User: What surface does this minibinder cover on its target, a bacterial RelE/StbE family addiction module toxin?

Target sequence: MKLEWTGFALADRDAIFDFIEVDSPRSAVFVDDAVKEQVQQVLLFPESGRPGRVIGTRELVVRNLPYVIAYRVSDGVVRILRVLHTAQQWPDDLPH

Starting binder, 68 residues: RSLKEIIQEILDSADPEFAEEYEEIRRERIAAARSEDELIIAALKEVSIGGSGPEAWELKEELLERLQ

A model of the two together, with the target as the first chain:
């Protein structure tokens, strides 16, 4: 399996980092590391996420954190589409 | 070693799995830093979001220590 990050998903990680580092740079690093760890689980077990709100996508909650990874699996590639807060309004569509 | 050297190491170790659009954001973030603390935080973001493996972990800890 290959891993790809969309620019939107990287921007999501960037915004999450900015939000947290205001209070604690160490916590911002911890949360981003947790996101990366969960993505590694998706690479090993692509079916572990639930079917997503957008058709053709899957969603996996980052363990013990209020974040959801939205991803797609196609042609041996796991593409991370967004990383969203669980209370956040989901977009009408996801990047390709 | 200096912050300049740490940052150059991070930029040289870019992960090819990233989208090209994000690489421009990374460079602009470092260029926009106006203080040593802002530069350290920008570098932490680069190594966290853009880095992997044992070297990235060591760089993150070094950068976190510099903020104290």
């Amino acid at each position: 399996m290959k891993l790809e990050w969309t620019g939107f998903a990287l921007a999501d990680r960037d915004a999450i980092f900015d939000f947290i580092e205001v209070d604690s740079p160490r916590s911002a690093v911890f949360v981003d590391d947790a996101v990366k760890e969960q993505v590694q689980q998706v690479l090993l077990f692509p079916e572990s996420g639930r079917p997503g709100r957008v058709i053709g996508t899957r969603e996996l909650v980052v363990r013990n954190l209020p974040y959801v990874i939205a991803y797609r699996v196609s042609d041996g590639v796991v593409r991370i589409l967004r990383v969203l807060h669980t209370a956040q309004q989901w977009p009408d569509d996801l990047p390709h | 070693r200096s912050l300049k050297e740490i940052i150059q190491e991070i930029l040289d170790s870019a992960d090819p799995e990233f989208a090209e659009e994000y690489e421009e954001i990374r460079r602009e973030r470092i260029a926009a830093a106006r203080s040593e603390d802002e530069l350290i935080i920008a570098a932490l973001k680069e190594v966290s979001i853009g880095g992997s493996g044992p070297e990235a972990w060591e760089l993150k800890e070094e950068l976190l220590e510099r903020l104290q």

Reply: It covers a mostly helical face, where the target's nonpolar L10, F17, P25 and V29 lie among acidic D14, D18, E21, D32 and D33 and basic R13, R26 and K36. The binder meets it with helices 2, 3 and 4 and a loop. However believable, the structures and binding effects here are computed, not measured. Each variant is compared with the working design, the best so far.

User: What does I49->L do in binder helix 3?

Reply: I49 rests against target R13 and D14, with a backbone hydrogen bond to R13. The change is predicted to leave binding about the same, so I49 stays. Leucine keeps those contacts, probably because it is similarly sized and nonpolar.

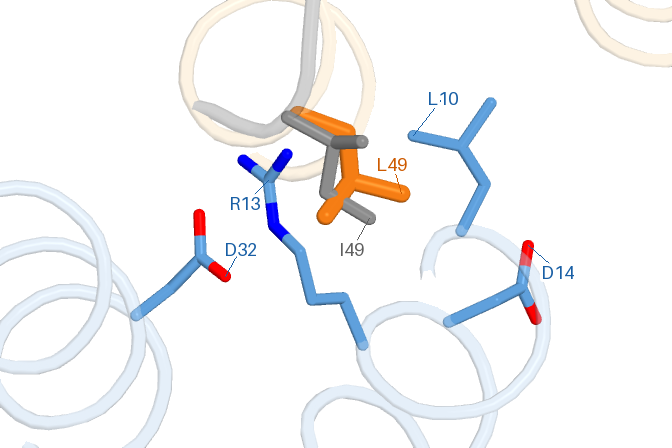
I49->L, with the old side chain gray, the new one orange and target L10, R13, D14 and D32 blue. Each close-up shows one of several predicted models, with close polar atoms joined by dashes; only those that persist from model to model count as bonds in the text.

User: And I41->N, in the same helix?

Reply: I41 lies against target E21. Predicted binding hardly moves, and the change is not kept. Asparagine still meets E21, while binder S48 gains contact with target F17. This position seems to tolerate a polar side chain.

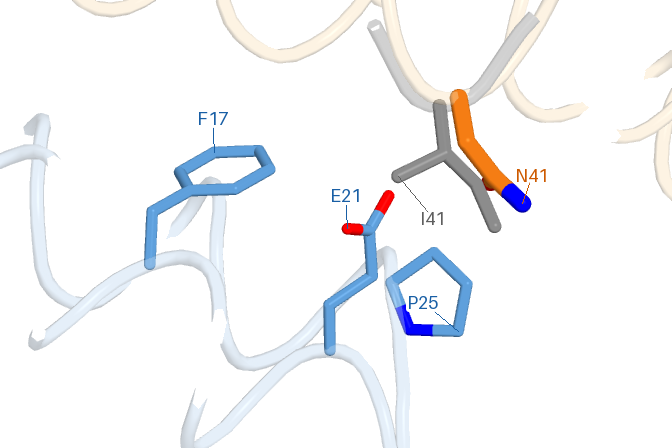
I41->N beside target F17, E21 and P25.

User: What about E17->M with S48->D?

Reply: Binder E17, in helix 2, grazes target L3, E4 and W5. S48, in helix 3, hydrogen-bonds to target D32 and, through its backbone, to R13 and K36. The pair is predicted to impair binding and is dropped. M17 meets target L3, but D48 has no stable partner, and binder I49 loses its packing. Repulsion between D48 and target D32 is plausible, though neither change is isolated here.

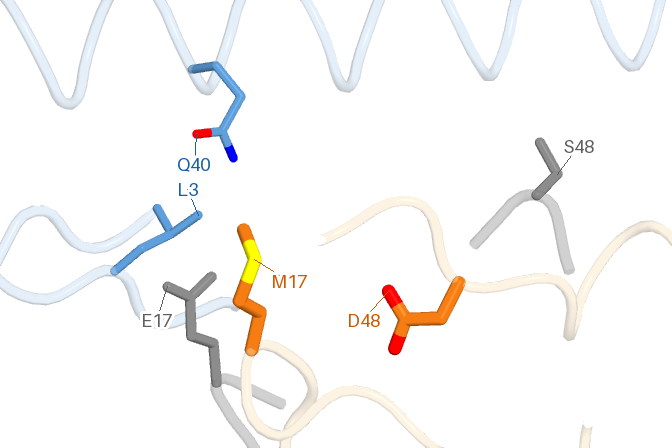
S48->D and E17->M with target L3 and Q40, the old binder overlaid on the new pose.

User: How about E61->D and L64->F in helix 4?

Reply: E61 forms a salt bridge with target R26, and L64 sits against P25 and R26. No real difference in binding is predicted, so neither is adopted. The shorter D61 loses the bridge, while F64 also reaches target V29, so loss and gain may cancel.

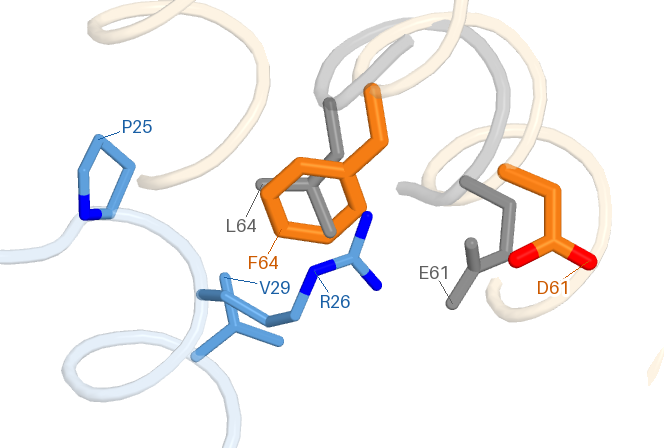
L64->F and E61->D near target P25, R26 and V29.

User: And E17->R with Y22->L in helix 2?

Reply: E17 skims target L3, E4 and W5, while Y22 leans on L10. Binding is predicted to hold steady, and the starting design stays. R17 finds no lasting contact and L22 only brushes L10, suggesting that the old contacts contribute little.

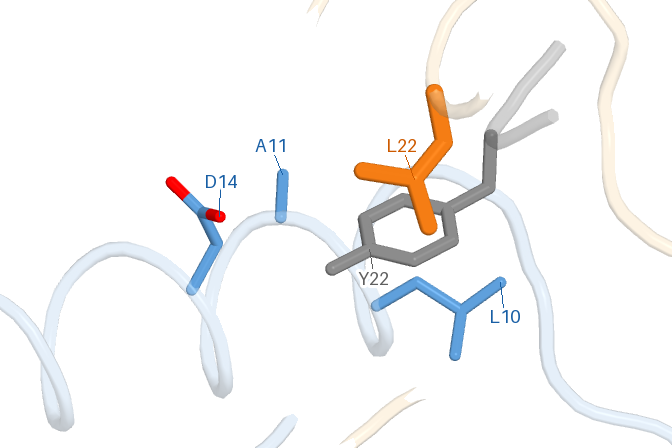
Y22->L with target L10, A11 and D14.

User: What happens with R26->L in the binder's helix 2?

Reply: Binder R26 has no persistent contact with the target. The change is predicted to improve binding and enters the working design. L26 lightly touches target D14, and binder Y22 now lies against D14 too. Leucine may help helix 2 settle, though such light contact explains little.

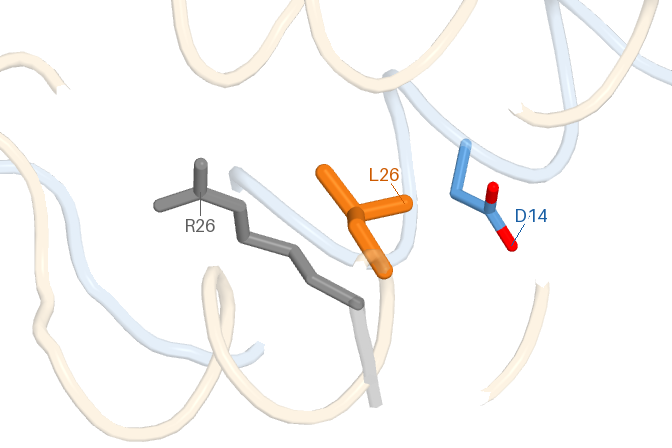
Binder R26->L beside target D14.

User: What about I49->P with L67->K?

Reply: I49 contacts target R13 and D14, and L67, in helix 4, covers target P25. Together the changes are predicted to impair binding severely and are discarded. The binder cannot be placed reliably, so new contacts are unknown. Proline may disrupt helix 3, and lysine may suit the nonpolar P25 poorly.

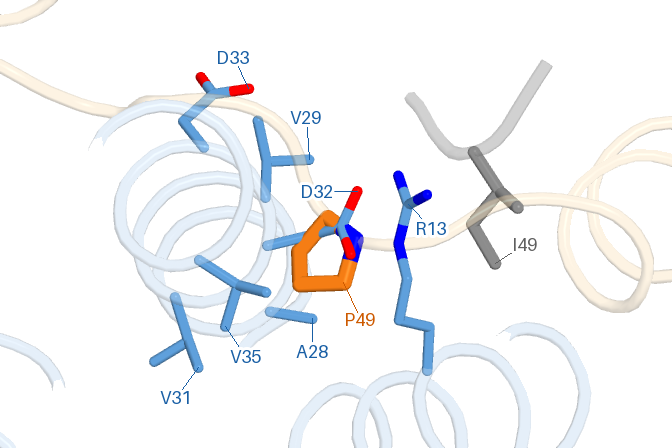
I49->P overlaid on the earlier pose, with target R13, A28, V29, V31, D32, D33 and V35.

User: And K60->M in helix 4?

Reply: K60 lies along target V29 and forms a salt bridge with D33, close to the like-charged K36. Methionine is predicted to impair binding greatly, so K60 stays. No dependable arrangement emerges. Pairing with D33 probably matters more than relieving repulsion from K36.

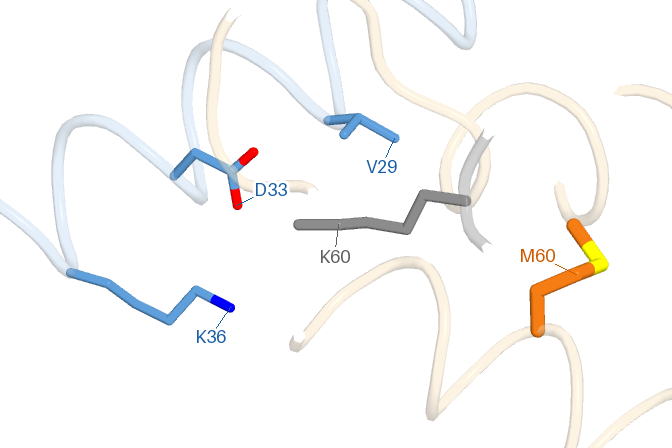
K60->M overlaid on the earlier pose, with target V29, D33 and K36.

User: How do I49->Q and L64->D fare?

Reply: I49 touches target R13 and D14, while L64 now spans P25, R26 and V29. This variant is predicted to impair binding sharply and is set aside. Its placement is uncertain. Both changes replace nonpolar side chains with polar ones that are costlier to bury, and either could be responsible.

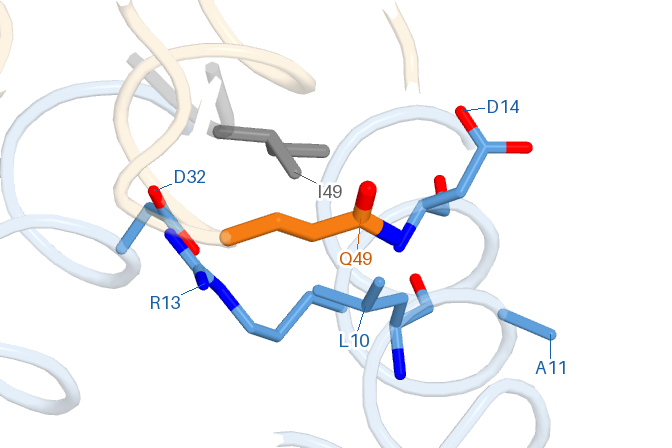
I49->Q overlaid on the earlier pose, with target L10, A11, R13, D14 and D32.

User: What does S48->D do alone?

Reply: S48 has its hydrogen bonds to target R13, D32 and K36. On its own, aspartate is predicted to impair binding severely, so serine remains. The model gives no trustworthy contacts, but replacing a hydroxyl donor with a negative charge beside D32 would fit both variants carrying this change.

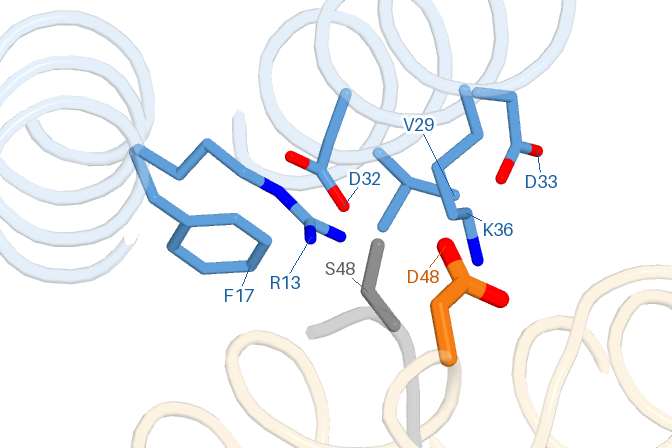
S48->D overlaid on the earlier pose, with target R13, F17, V29, D32, D33 and K36.

User: And E61->K with L64->D?

Reply: E61 pairs with target R26, and L64 covers P25, R26 and V29. The combination is predicted to impair binding greatly and is rejected. K61 loses touch with the target, while D64 makes a salt bridge and a backbone hydrogen bond to R26. Binder Y22 and R29 lose contacts too. The replacement bridge apparently cannot make up for everything lost, including the nonpolar packing.

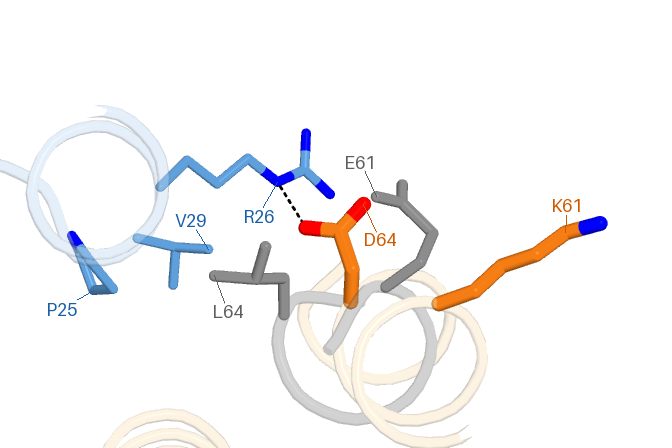
L64->D and E61->K near target P25, R26 and V29.

User: What about Y22->M with G51->S?

Reply: Y22 contacts target L10 and D14, hydrogen-bonding to the latter, and G51, in the loop, has no regular partner. The pair is predicted to improve binding, and both join the working design. M22 makes no lasting contact, while S51 just reaches target K36. Binder R29 loses its bridge to target D14, and binder E46 comes near that like charge. These contacts do not readily explain the gain.

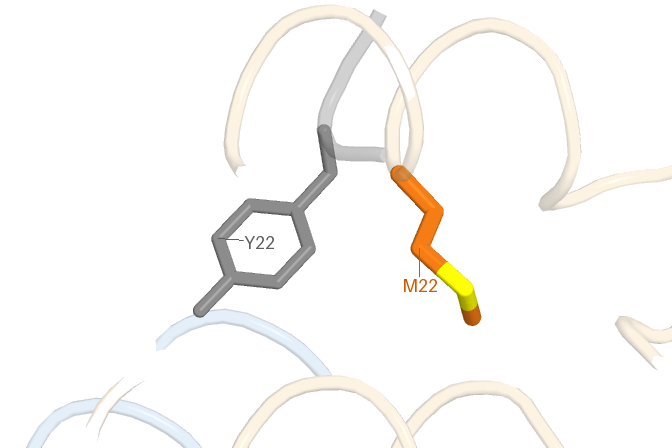
Y22->M, the old binder overlaid on the new pose, with no target residue near enough to draw.

User: How does K60->M behave in this background?

Reply: K60 still touches target V29 and bridges to D33 near K36. Again the change is predicted to impair binding strongly, and it is dropped. M60 keeps the V29 contact but lacks the salt bridge, which points to lysine's charge as the important feature.

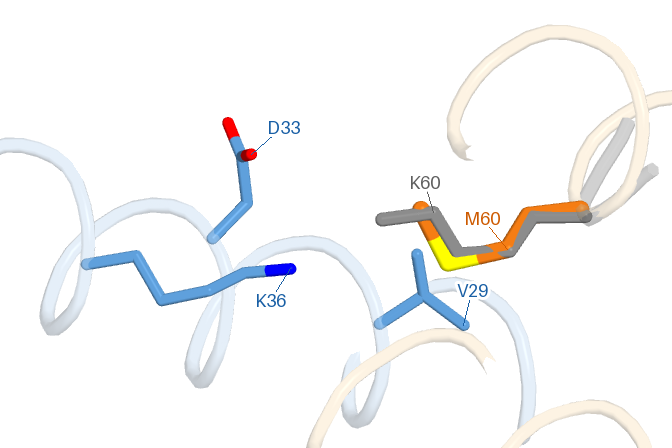
K60->M beside target V29, D33 and K36.

User: And I40->A with I41->R in helix 3?

Reply: I40 has no consistent target contact, while I41 meets target E21 and P25. These changes are predicted to improve binding, and both are carried forward. A40 stays out of contact, and R41 keeps both partners while adding a hydrogen bond to the E21 backbone. Binder L44 gains contact with target F17 and P25, and binder S48 with F17. Arginine's reach may seat the helix better, though A40 could contribute.

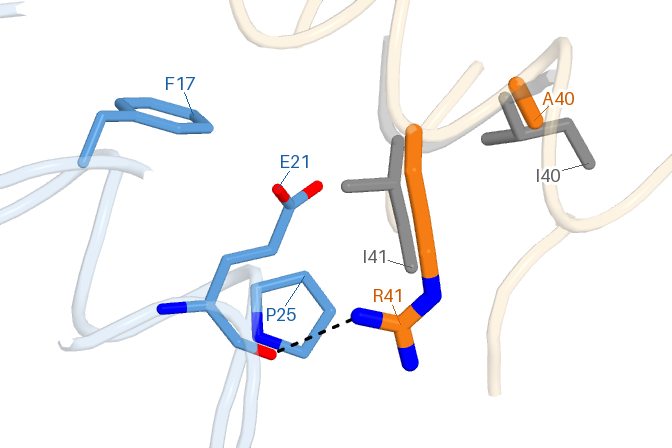
I41->R and I40->A with target F17, E21 and P25.

User: What do K45->Y and S51->Q do?

Reply: K45, in helix 3, lies against target D14 and F17 and forms salt bridges with D14 and D18. The S51 backbone now hydrogen-bonds to target K36. The pair is predicted to impair binding heavily and is not kept. No reliable complex emerges. Losing a positive charge between two acids is a likely cause, but glutamine's part is unresolved.

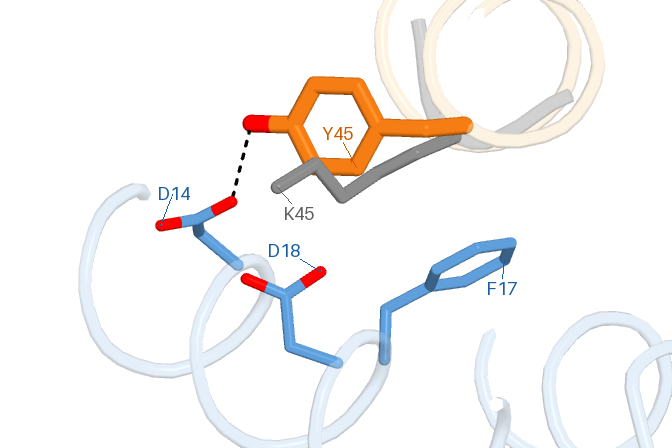
K45->Y beside target D14, F17 and D18.

User: How about L44->Y with K60->W?

Reply: L44, in helix 3, nestles among target F17, P25 and V29, and K60 touches V29 and pairs with D33. The two aromatics are predicted to impair binding severely, so the working design stands. Their contacts cannot be established. Tyrosine may crowd the nonpolar patch, and tryptophan cannot supply the salt bridge.

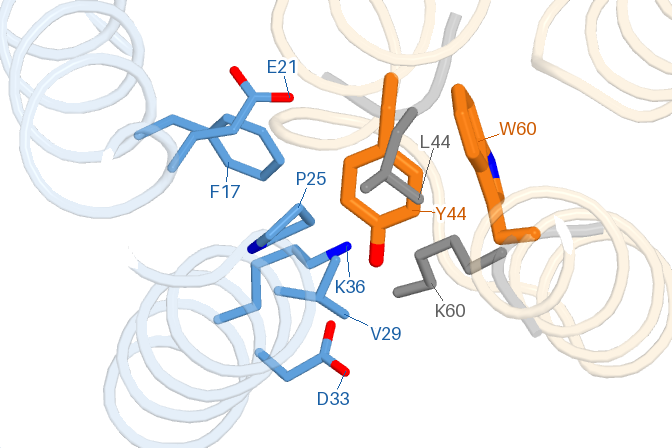
L44->Y and K60->W overlaid on the earlier pose, with target F17, E21, P25, V29, D33 and K36.

User: What does I49->L do in the current working design?

Reply: I49 contacts target R13 and D14, with its backbone bond to R13. Predicted binding is again essentially unchanged, and isoleucine stays. Leucine reproduces those contacts, while binder E46 is no longer near target D14 and binder L64 loses target V29. The two side chains appear interchangeable here.

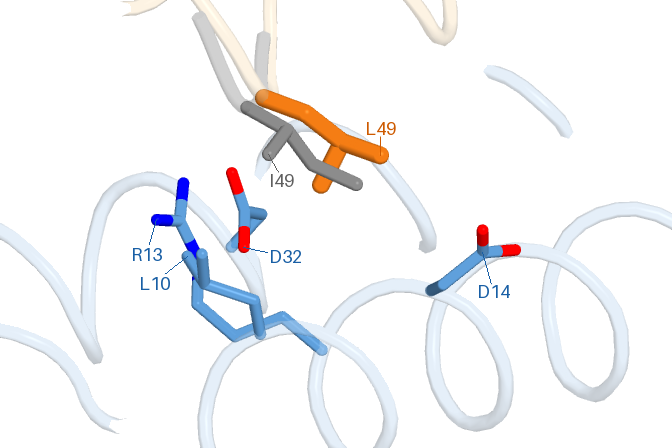
I49->L with target L10, R13, D14 and D32.

User: And E61->V with L67->G?

Reply: E61 bridges to target R26, and L67 rests on P25. This pair is predicted to impair binding greatly and is discarded. Neither new residue holds a target contact, and binder L44 also loses P25. Helix 4 probably loses grip, and glycine may destabilize its end.

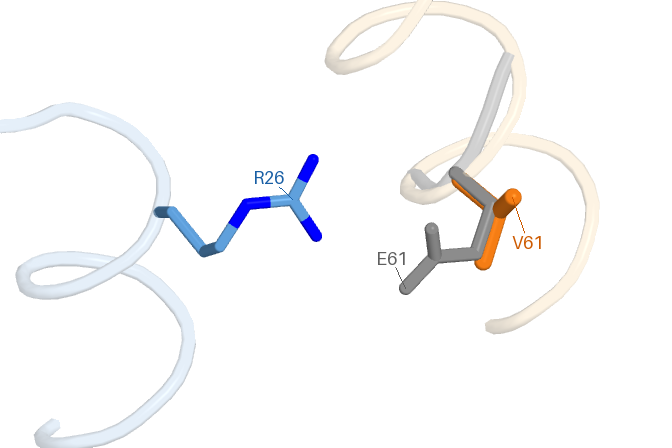
E61->V beside target R26.

User: What about L44->A with L67->F?

Reply: L44 touches target F17, P25 and V29, and L67 shares P25. The variant is predicted to impair binding sharply and is not adopted. Its position on the target is unresolved. Alanine may leave a gap, or phenylalanine may fit poorly.

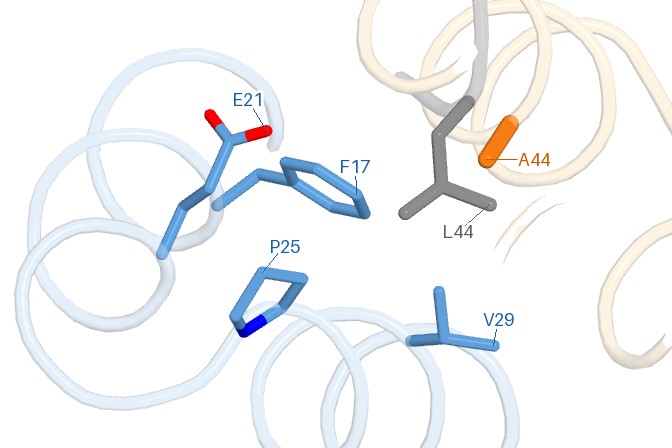
L44->A with target F17, E21, P25 and V29.

User: Which design comes out best overall?

Reply: The binder carrying Y22->M, R26->L, I40->A, I41->R and G51->S. Together these are predicted to improve binding greatly over the start, with a confidently modelled interface.

Final sequence: RSLKEIIQEILDSADPEFAEEMEEILRERIAAARSEDELARAALKEVSIGSSGPEAWELKEELLERLQ

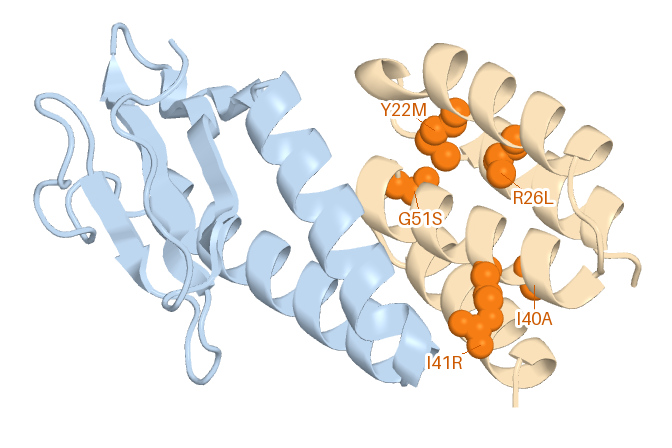
The final complex, with the target pale blue, the binder pale orange and side chains that differ from the start as orange spheres.

User: So what does this target want from a binder?

Reply: The predictions favor an interface carried by binder helices 3 and 4, with nonpolar packing surrounded by matched charges. Binder leucines 44, 64 and 67 cover the patch formed by target F17, P25 and V29. Around it, binder K45 pairs with target D14 and D18, binder K60 with target D33, and binder E61 with target R26.

The clearest preferences, from single changes, are for a positive side chain at binder position 60, serine over aspartate at 48, isoleucine or leucine at 49, and leucine over arginine at 26. Arginine at 41 and serine at 51 make hydrogen bonds at the edges, but their support comes from paired changes.

The predictions argue against an acid facing target D32 and against removing the charge facing target D33. Less certainly, since the changes come in pairs, they disfavor losing the binder's charge at 45, proline at 49, aspartate at 64, and much larger or smaller side chains at 44 and 67.